# A helical minibinder against a MoaD family protein

The target is a MoaD family protein, or possibly one domain of it: MLDDAPSRTGKHQAEAAPIVVRLPGVLVDLFPGAPRRVEMTASTVKEMVDQLDKSWPGMRDRICDSRPAIRKHMNVFVEGERATLKTKLRPGVEVFVLTAISGG

The starting binder has 77 residues: MSFDDEDEADDMYDLLEKALSLILAIMQNGKPSPTPIRILEFQLRFLEKSPHFSPDMMKLLKVLMRMLRRAMRRREQ

Predicted structure:
Amino acid sequence: MLDDAPSRTGKHQAEAAPIVVRLPGVLVDLFPGAPRRVEMTASTVKEMVDQLDKSWPGMRDRICDSRPAIRKHMNVFVEGERATLKTKLRPGVEVFVLTAISGG
Amino acid sequence: MSFDDEDEADDMYDLLEKALSLILAIMQNGKPSPTPIRILEFQLRFLEKSPHFSPDMMKLLKVLMRMLRRAMRRREQ
């Protein structure tokens, strides 16, 4: 197992390990082509959301309101804590975007 | 089990998402039936017992277990 520059194929010379974003099924269903797992380089949750929106226009508006802040029914978890848009992301971290669909 | 793991990982994430939704519904004012709660508690404890997931997924699981315990105390009120 290699820890340095392992399998980042064909992307950049940049060395930061990508974060892994886990998207909830509702977003995958709303945005054709969005996978359940997305790799990217981002250093904050806001940057992550901005990159998601660049790839799938409209996704920021589903995750955030216009202030901006993460919407009340969306939850982002990083390292076992609920996150905000200002939360910093260490390289290689897994970020979970979950919805709370009350009332079903 | 392991290497068509994307389907299993997706199923587990769907379970975690359903767990969060149920926990928040209980906390909000729900009267959910005990059966889905017991099933969820069993599933979450099963995952915790056999942790071959990423450290970050294990942290999320522990948070959800803590939230579930808090929601269950509120339900007893």
């Amino acid at each position: 197992m290699l820890d340095d520059a392992p399998s980042r194929t064909g992307k950049h010379q940049a060395e930061a390990a990508p974060i892994v974003v886990r998207l909830p099924g509702v977003l995958v269903d709303l945005f054709p082509g969005a996978p359940r797992r997305v790799e990217m380089t981002a250093s904050t949750v806001k940057e992550m959301v901005d990159q998601l929106d660049k790839s799938w226009p409209g996704m920021r508006d589903r995750i955030c309101d216009s202030r901006p802040a993460i919407r009340k029914h969306m939850n982002v978890f990083v390292e076992g804590e609920r996150a905000t848009l200002k939360t910093k992301l260490r390289p290689g971290v897994e970020v979970f975007v979950l919805t709370a669909i009350s009332g079903g | 089990m392991s290497f068509d793991d994307e389907d299993e990982a997706d199923d587990m994430y769907d379970l975690l998402e359903k767990a969060l939704s149920l926990i928040l519904a209980i906390m909000q004012n729900g009267k959910p039936s005990p059966t889905p709660i017991r099933i969820l508690e069993f599933q979450l404890r099963f995952l915790e017992k056999s942790p071959h997931f990423s450290p970050d997924m294990m942290k999320l699981l522990k948070v959800l277990m803590r939230m579930l315990r808090r929601a269950m105390r509120r339900r007893e009120q």

The site spans the target's strands and adjoining loops. Target F77, F96 and L98 form a hydrophobic patch, bordered by basic R22 and R36, acidic E79 and E94, and the stretch from T99 to S102. The binder covers it with helices 1 and 3.

All structures and binding effects here are computed predictions, with no experiment behind them. Each candidate is made from the parent, the best design so far, and compared with it.

## A9E + A25H

The A9E + A25H variant should bind more tightly than the starting design, and becomes the parent. Binder A9 only grazes target R22, whereas glutamate reaches it with a salt bridge. Binder H25 adds a faint contact with target S102 and G103. The charge pair is a plausible cause, but neither edit is tested alone.

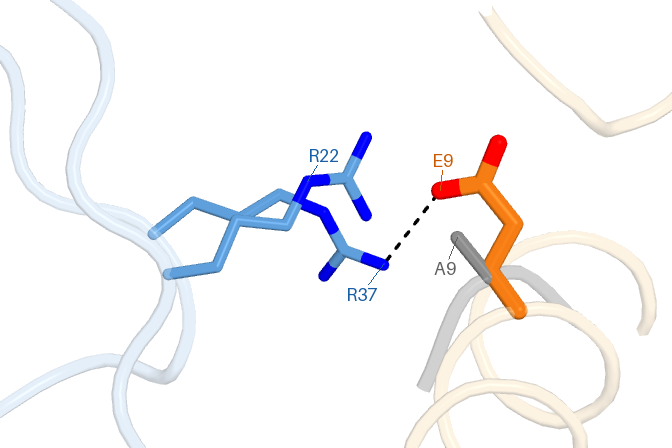
A9E near target R22 and R37, with the old side chain gray, the new one orange and target residues blue, as in all close-ups. Throughout, dashed lines are the polar contacts of just the one model drawn; a bond that most other predictions lack is treated as absent in the text.

## E9Y + D10N

The model returns essentially unaltered binding for E9Y + D10N, so the parent stays. Binder Y9 lies against target R22 in place of the salt bridge, and N10 rests on target R36 as aspartate does. The salt bridge seems replaceable, perhaps because a ring can also pair with arginine.

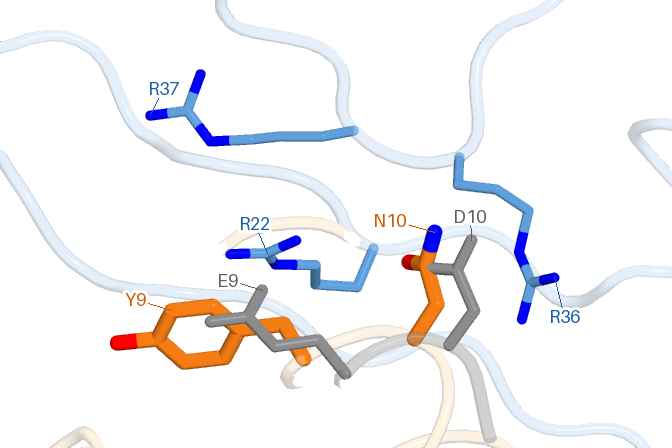
E9Y and D10N with target R22, R36 and R37.

## Y13I

Versus the parent, the Y13I variant is probably the stronger binder, and it is carried forward. Binder Y13 hydrogen-bonds to the backbone of target R22 and V97 and contacts R22, F96 and L98. Isoleucine keeps only the packing against R22 and F96. Fewer contacts do not explain a gain, though a compact hydrophobic side chain may fit more easily and has no hydroxyl to strip of water.

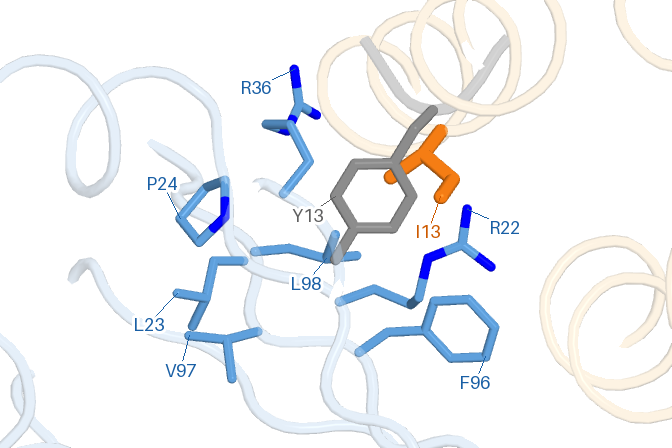
Y13I among target R22, F96, V97 and L98.

## E17T + V63W

Predicted binding after E17T + V63W is greatly reduced, and the pair is dropped. Binder E17 hydrogen-bonds to both the side chain and backbone of target T99; the shorter threonine makes neither bond. Binder W63 stays on target F77 but exchanges G80 for R82. The lost bonds are a likely cost, and tryptophan's bulk may add to it.

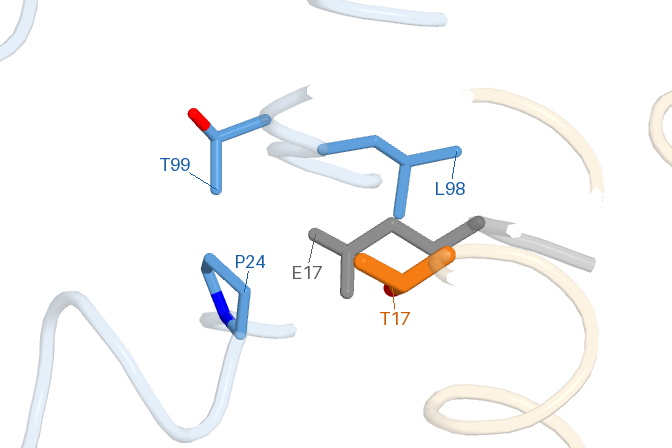
E17T beside target P24, L98 and T99.

## D10E + S54N

In the model, D10E + S54N seems unfavorable to binding, and the parent stands. Binder E10 still lies against target R36, but N54 loses the serine's hydrogen bond to target E94. The short hydroxyl may suit this binder loop better, although the edits are not separated.

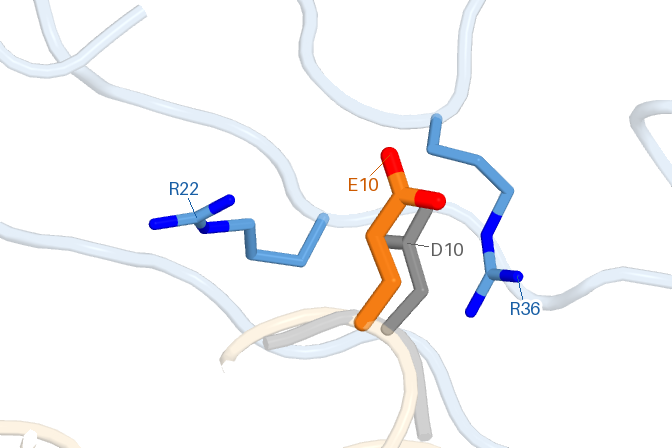
D10E near target R22 and R36.

## M67Q

The M67Q variant's predicted grip is about the same as before, and it is not kept. Neither side chain at binder position 67 contacts the target steadily in this comparison, which probably explains the tolerance.

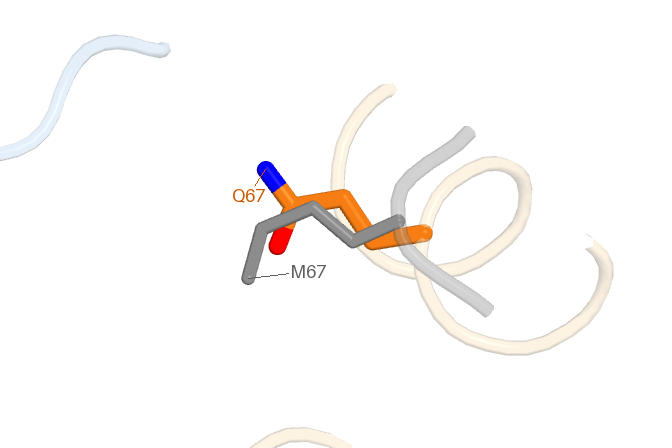
M67Q, with no target residue close enough to draw.

## E9S + S21P

The E9S + S21P variant should bind far less tightly and is set aside. It has no reliable modelled placement, so its contacts are unknown. In the parent, binder E9 pairs with target R22 and S21 touches target A100. Proline lacks the backbone NH that a helix needs, so distortion of helix 1 is a reasonable suspicion.

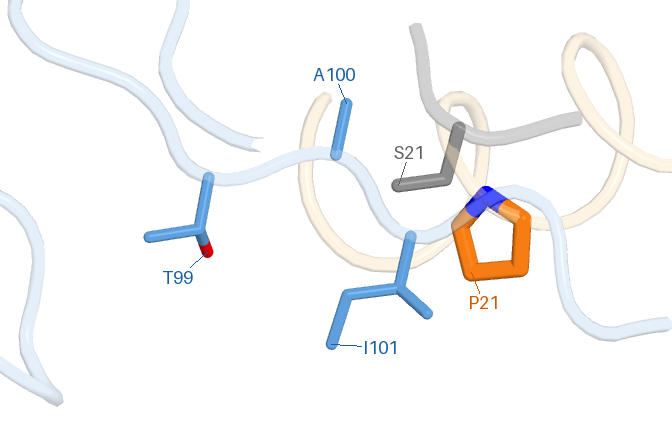
S21P laid onto the parent's pose, near target T99, A100 and I101.

## L20P + M57R

The model reports severely impaired binding for L20P + M57R, which is discarded. Again no dependable pose emerges. In the parent, binder L20 nestles among target N75, F77, L98 and A100, while M57 covers target F96. One edit puts proline inside a helix and the other brings charge to a hydrophobic surface; either could be responsible.

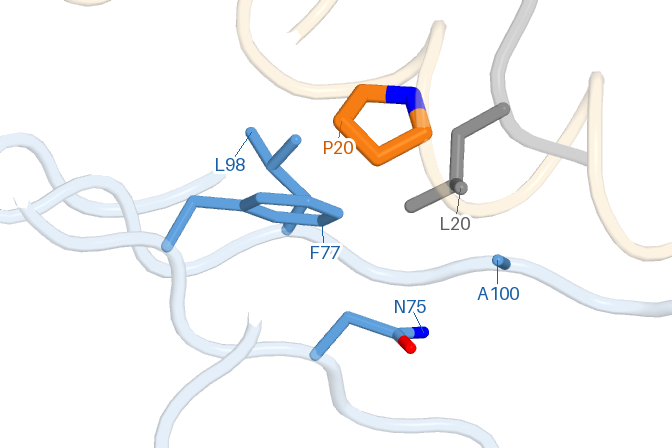
L20P laid onto the parent's pose, among target N75, F77, L98 and A100.

## M57F

Against the parent, M57F is probably an equally good binder, so methionine remains. Binder F57 covers target F96 as M57 does, while neighboring binder D56 loses its contact with that ring. Either hydrophobic side chain appears to serve.

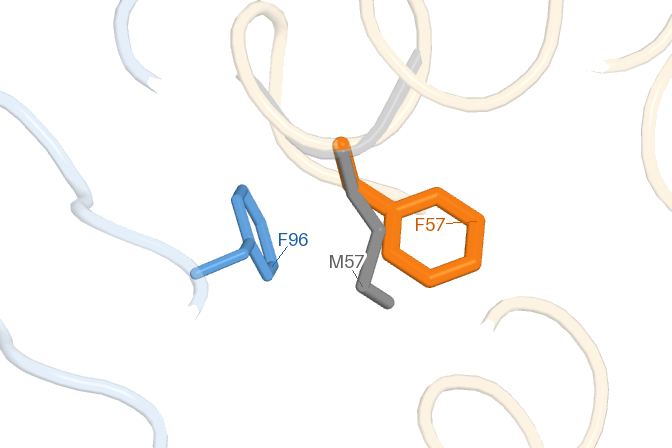
M57F against target F96.

## L20Y + K59R

Computed binding after L20Y + K59R falls sharply, and neither edit is retained. Binder Y20 gains a hydrogen bond to target N75, but binder E17 loses both bonds to target T99 and its contact with L98. Binder R59 touches target E79 without lysine's salt bridge. The larger ring may displace helix 1, buying one bond at the expense of its neighbor's.

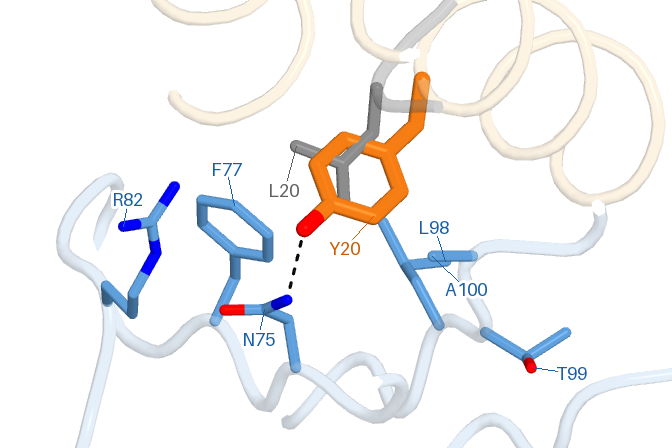
L20Y among target N75, F77, L98, T99 and A100.

## D10N + L24V + Q28E

It seems from the prediction that D10N + L24V + Q28E favors binding, and this candidate becomes the parent. Binder V24 sits against target A100, which leucine only brushes. Binder N10 keeps the contact with target R36, and E28 keeps glutamine's hydrogen bond to target S102. A snugger valine is a possible explanation, but the credit belongs to the set.

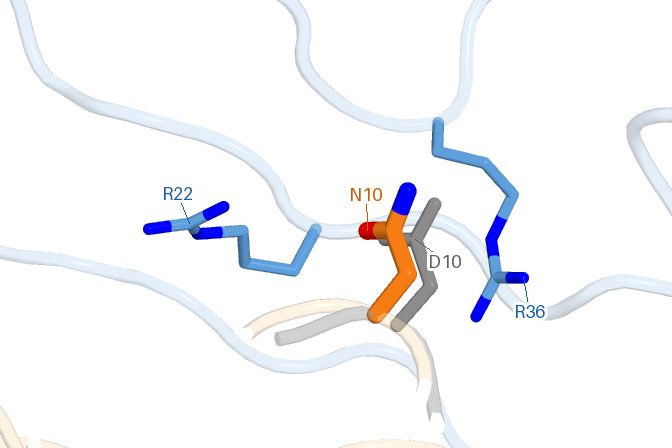
D10N beside target R22 and R36.

## N10Y

The N10Y variant's modelled grip is looser than before, so asparagine stays. Both binder side chains rest on target R36, leaving the loss unexplained by contacts. The ring may add bulk with no useful return.

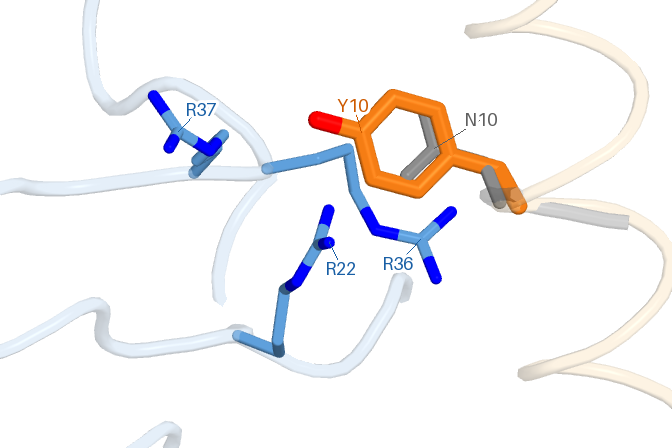
N10Y near target R22, R36 and R37.

## E17H

The E17H variant should bind much less tightly than the parent and is rejected. Binder H17 keeps the bond to the backbone of target T99 and touches P24 and V26, but loses the bond to the T99 side chain and the packing against L98. Binder L20 and V63 also leave target F77, and new hydrogen bonds from binder N10 and D14 do not compensate. This single edit suggests that glutamate's reach and two acceptor oxygens help seat the binder.

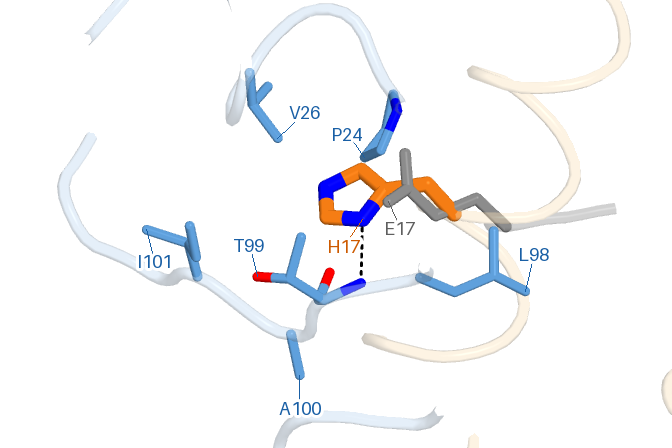
E17H among target P24, V26, L98 and T99.

## M1Q + L20K + E28W

The model gives heavily impaired binding for M1Q + L20K + E28W, and the parent is unchanged. The variant cannot be placed with confidence. Binder M1 has no lasting target contact, whereas L20 occupies the hydrophobic patch and E28 bonds to target S102. Burying lysine's charge is a likely penalty, though W28 may contribute.

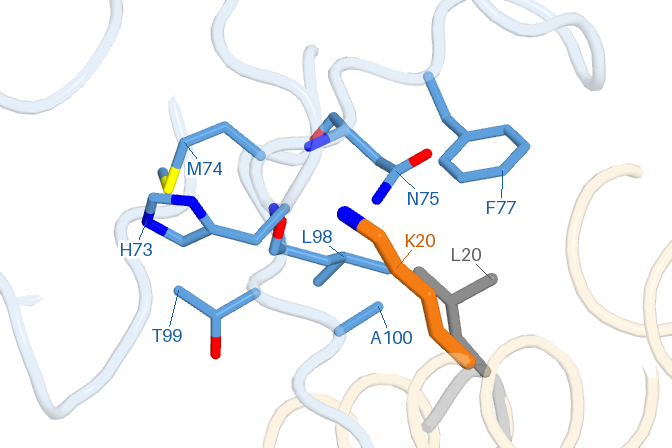
L20K laid onto the parent's pose, near target N75, F77, L98 and A100.

## E9M + D56H

Compared with the parent, E9M + D56H is probably a far weaker binder, and is not adopted. Binder M9 loses the salt bridge to target R22, although binder E6 forms new ones with R22 and R37. Binder H56 removes a like-charge pairing with target E94 and keeps the bond to its backbone. However, binder L60 loses target L98 and V63 loses target F77, so disturbed helix 3 packing may outweigh the charge relief.

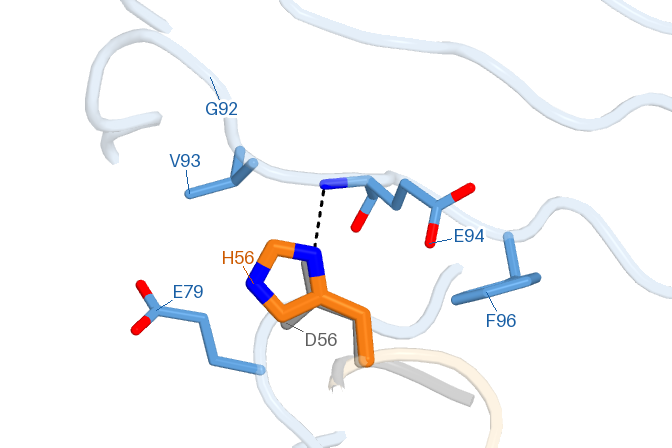
D56H beside target V93, E94 and F96.

## E9Q + S21I

Predicted binding after E9Q + S21I is improved, making this the new parent. Binder Q9 holds target R22 by a hydrogen bond instead of a salt bridge. Binder I21 gives up serine's bond to the target T99 backbone but extends its packing from A100 to I101 and S102. Binder E6 also gains target R37, and M67 gains target F77 as L20 loses it. Broader nonpolar contact may explain the gain, though I21 is not tested alone.

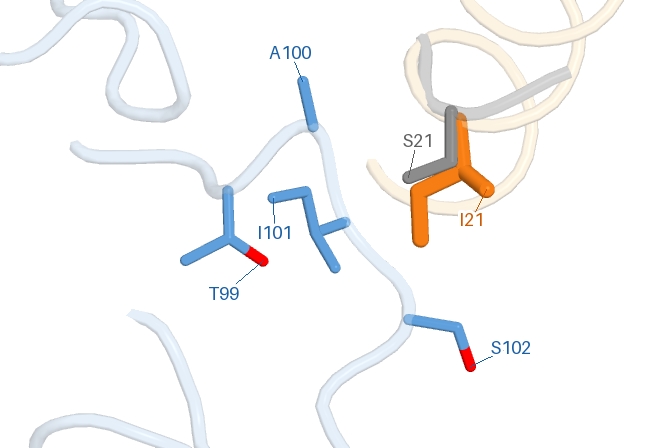
S21I along target T99, A100, I101 and S102.

## N10W + V24L + K59Y

In the calculation, N10W + V24L + K59Y seems strongly unfavorable to binding, and is dropped. Binder W10 and Y59 add contacts with target G25 and G80, respectively, while L24 stays on target A100. Meanwhile binder D14 loses its salt bridge to target R36, E6 leaves target R37, and I21 leaves target I101. Three larger side chains may crowd out established interactions.

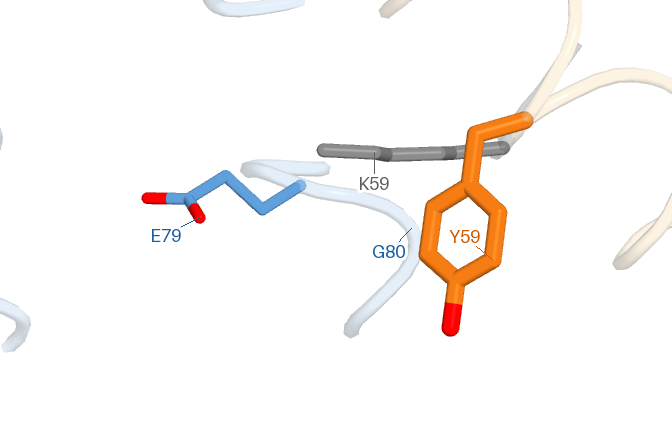
K59Y beside target E79 and G80.

## M72K

The M72K variant's computed grip is about as tight as the parent's, which is retained. Binder position 72 has no steady target contact with either side chain, so the added charge probably faces solvent.

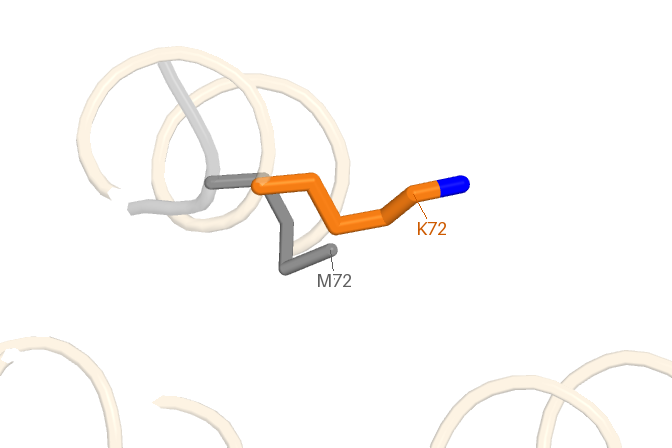
M72K, with no target residue near enough to show.

## R45D + P55R

The R45D + P55R variant should bind about as well as the parent, and is not carried forward. Neither binder position makes lasting contact with the target before or after, consistent with the small effect.

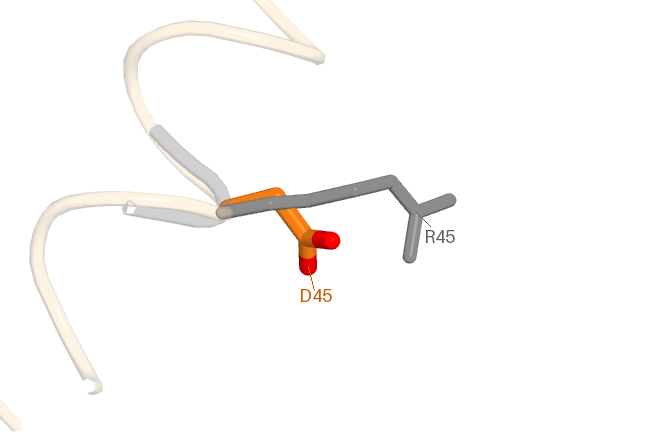
R45D, with no target residue within drawing range.

## The final design

The best design carries A9Q + D10N + Y13I + S21I + L24V + A25H + Q28E, all in helix 1. It is predicted to bind far better than the start, with a confidently modelled interface.

Its sequence is: MSFDDEDEQNDMIDLLEKALILIVHIMENGKPSPTPIRILEFQLRFLEKSPHFSPDMMKLLKVLMRMLRRAMRRREQ

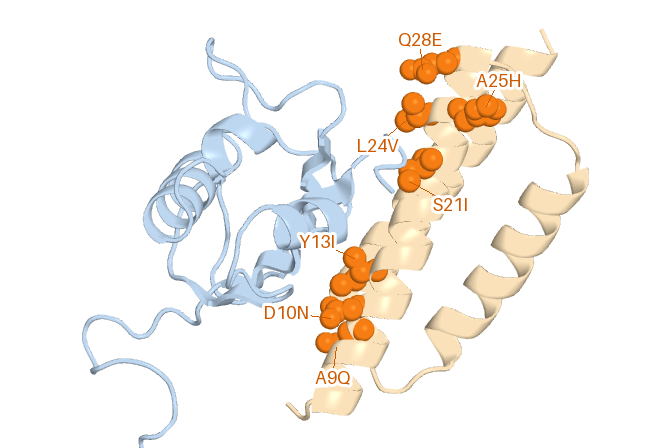
The final complex, with the target pale blue, the binder pale orange and side chains that differ from the start as orange spheres.

## What this target wants

The predictions favor a hydrophobic center, with binder I13, L20, M57, L60 and V63 covering target F77, F96 and L98. Isoleucine is preferred to tyrosine at binder position 13, while 57 accepts methionine or phenylalanine. Binder I21 and V24, each introduced with other edits, extend this surface over target A100.

Among polar contacts, the predictions most clearly favor binder E17, bonded twice to target T99. The best design also keeps binder D14 paired with target R36, and S54 and D56 bonded to target E94. Binder position 9 can meet target R22 without a charge, and position 10 does best with a short polar side chain.

The modelled results argue against replacing binder E17, placing an aromatic ring at 10, or putting proline inside helix 1. Every replacement of binder L20 fares badly, though always alongside other edits. Extra bulk or a new bond appears to help little when it costs the contacts around it.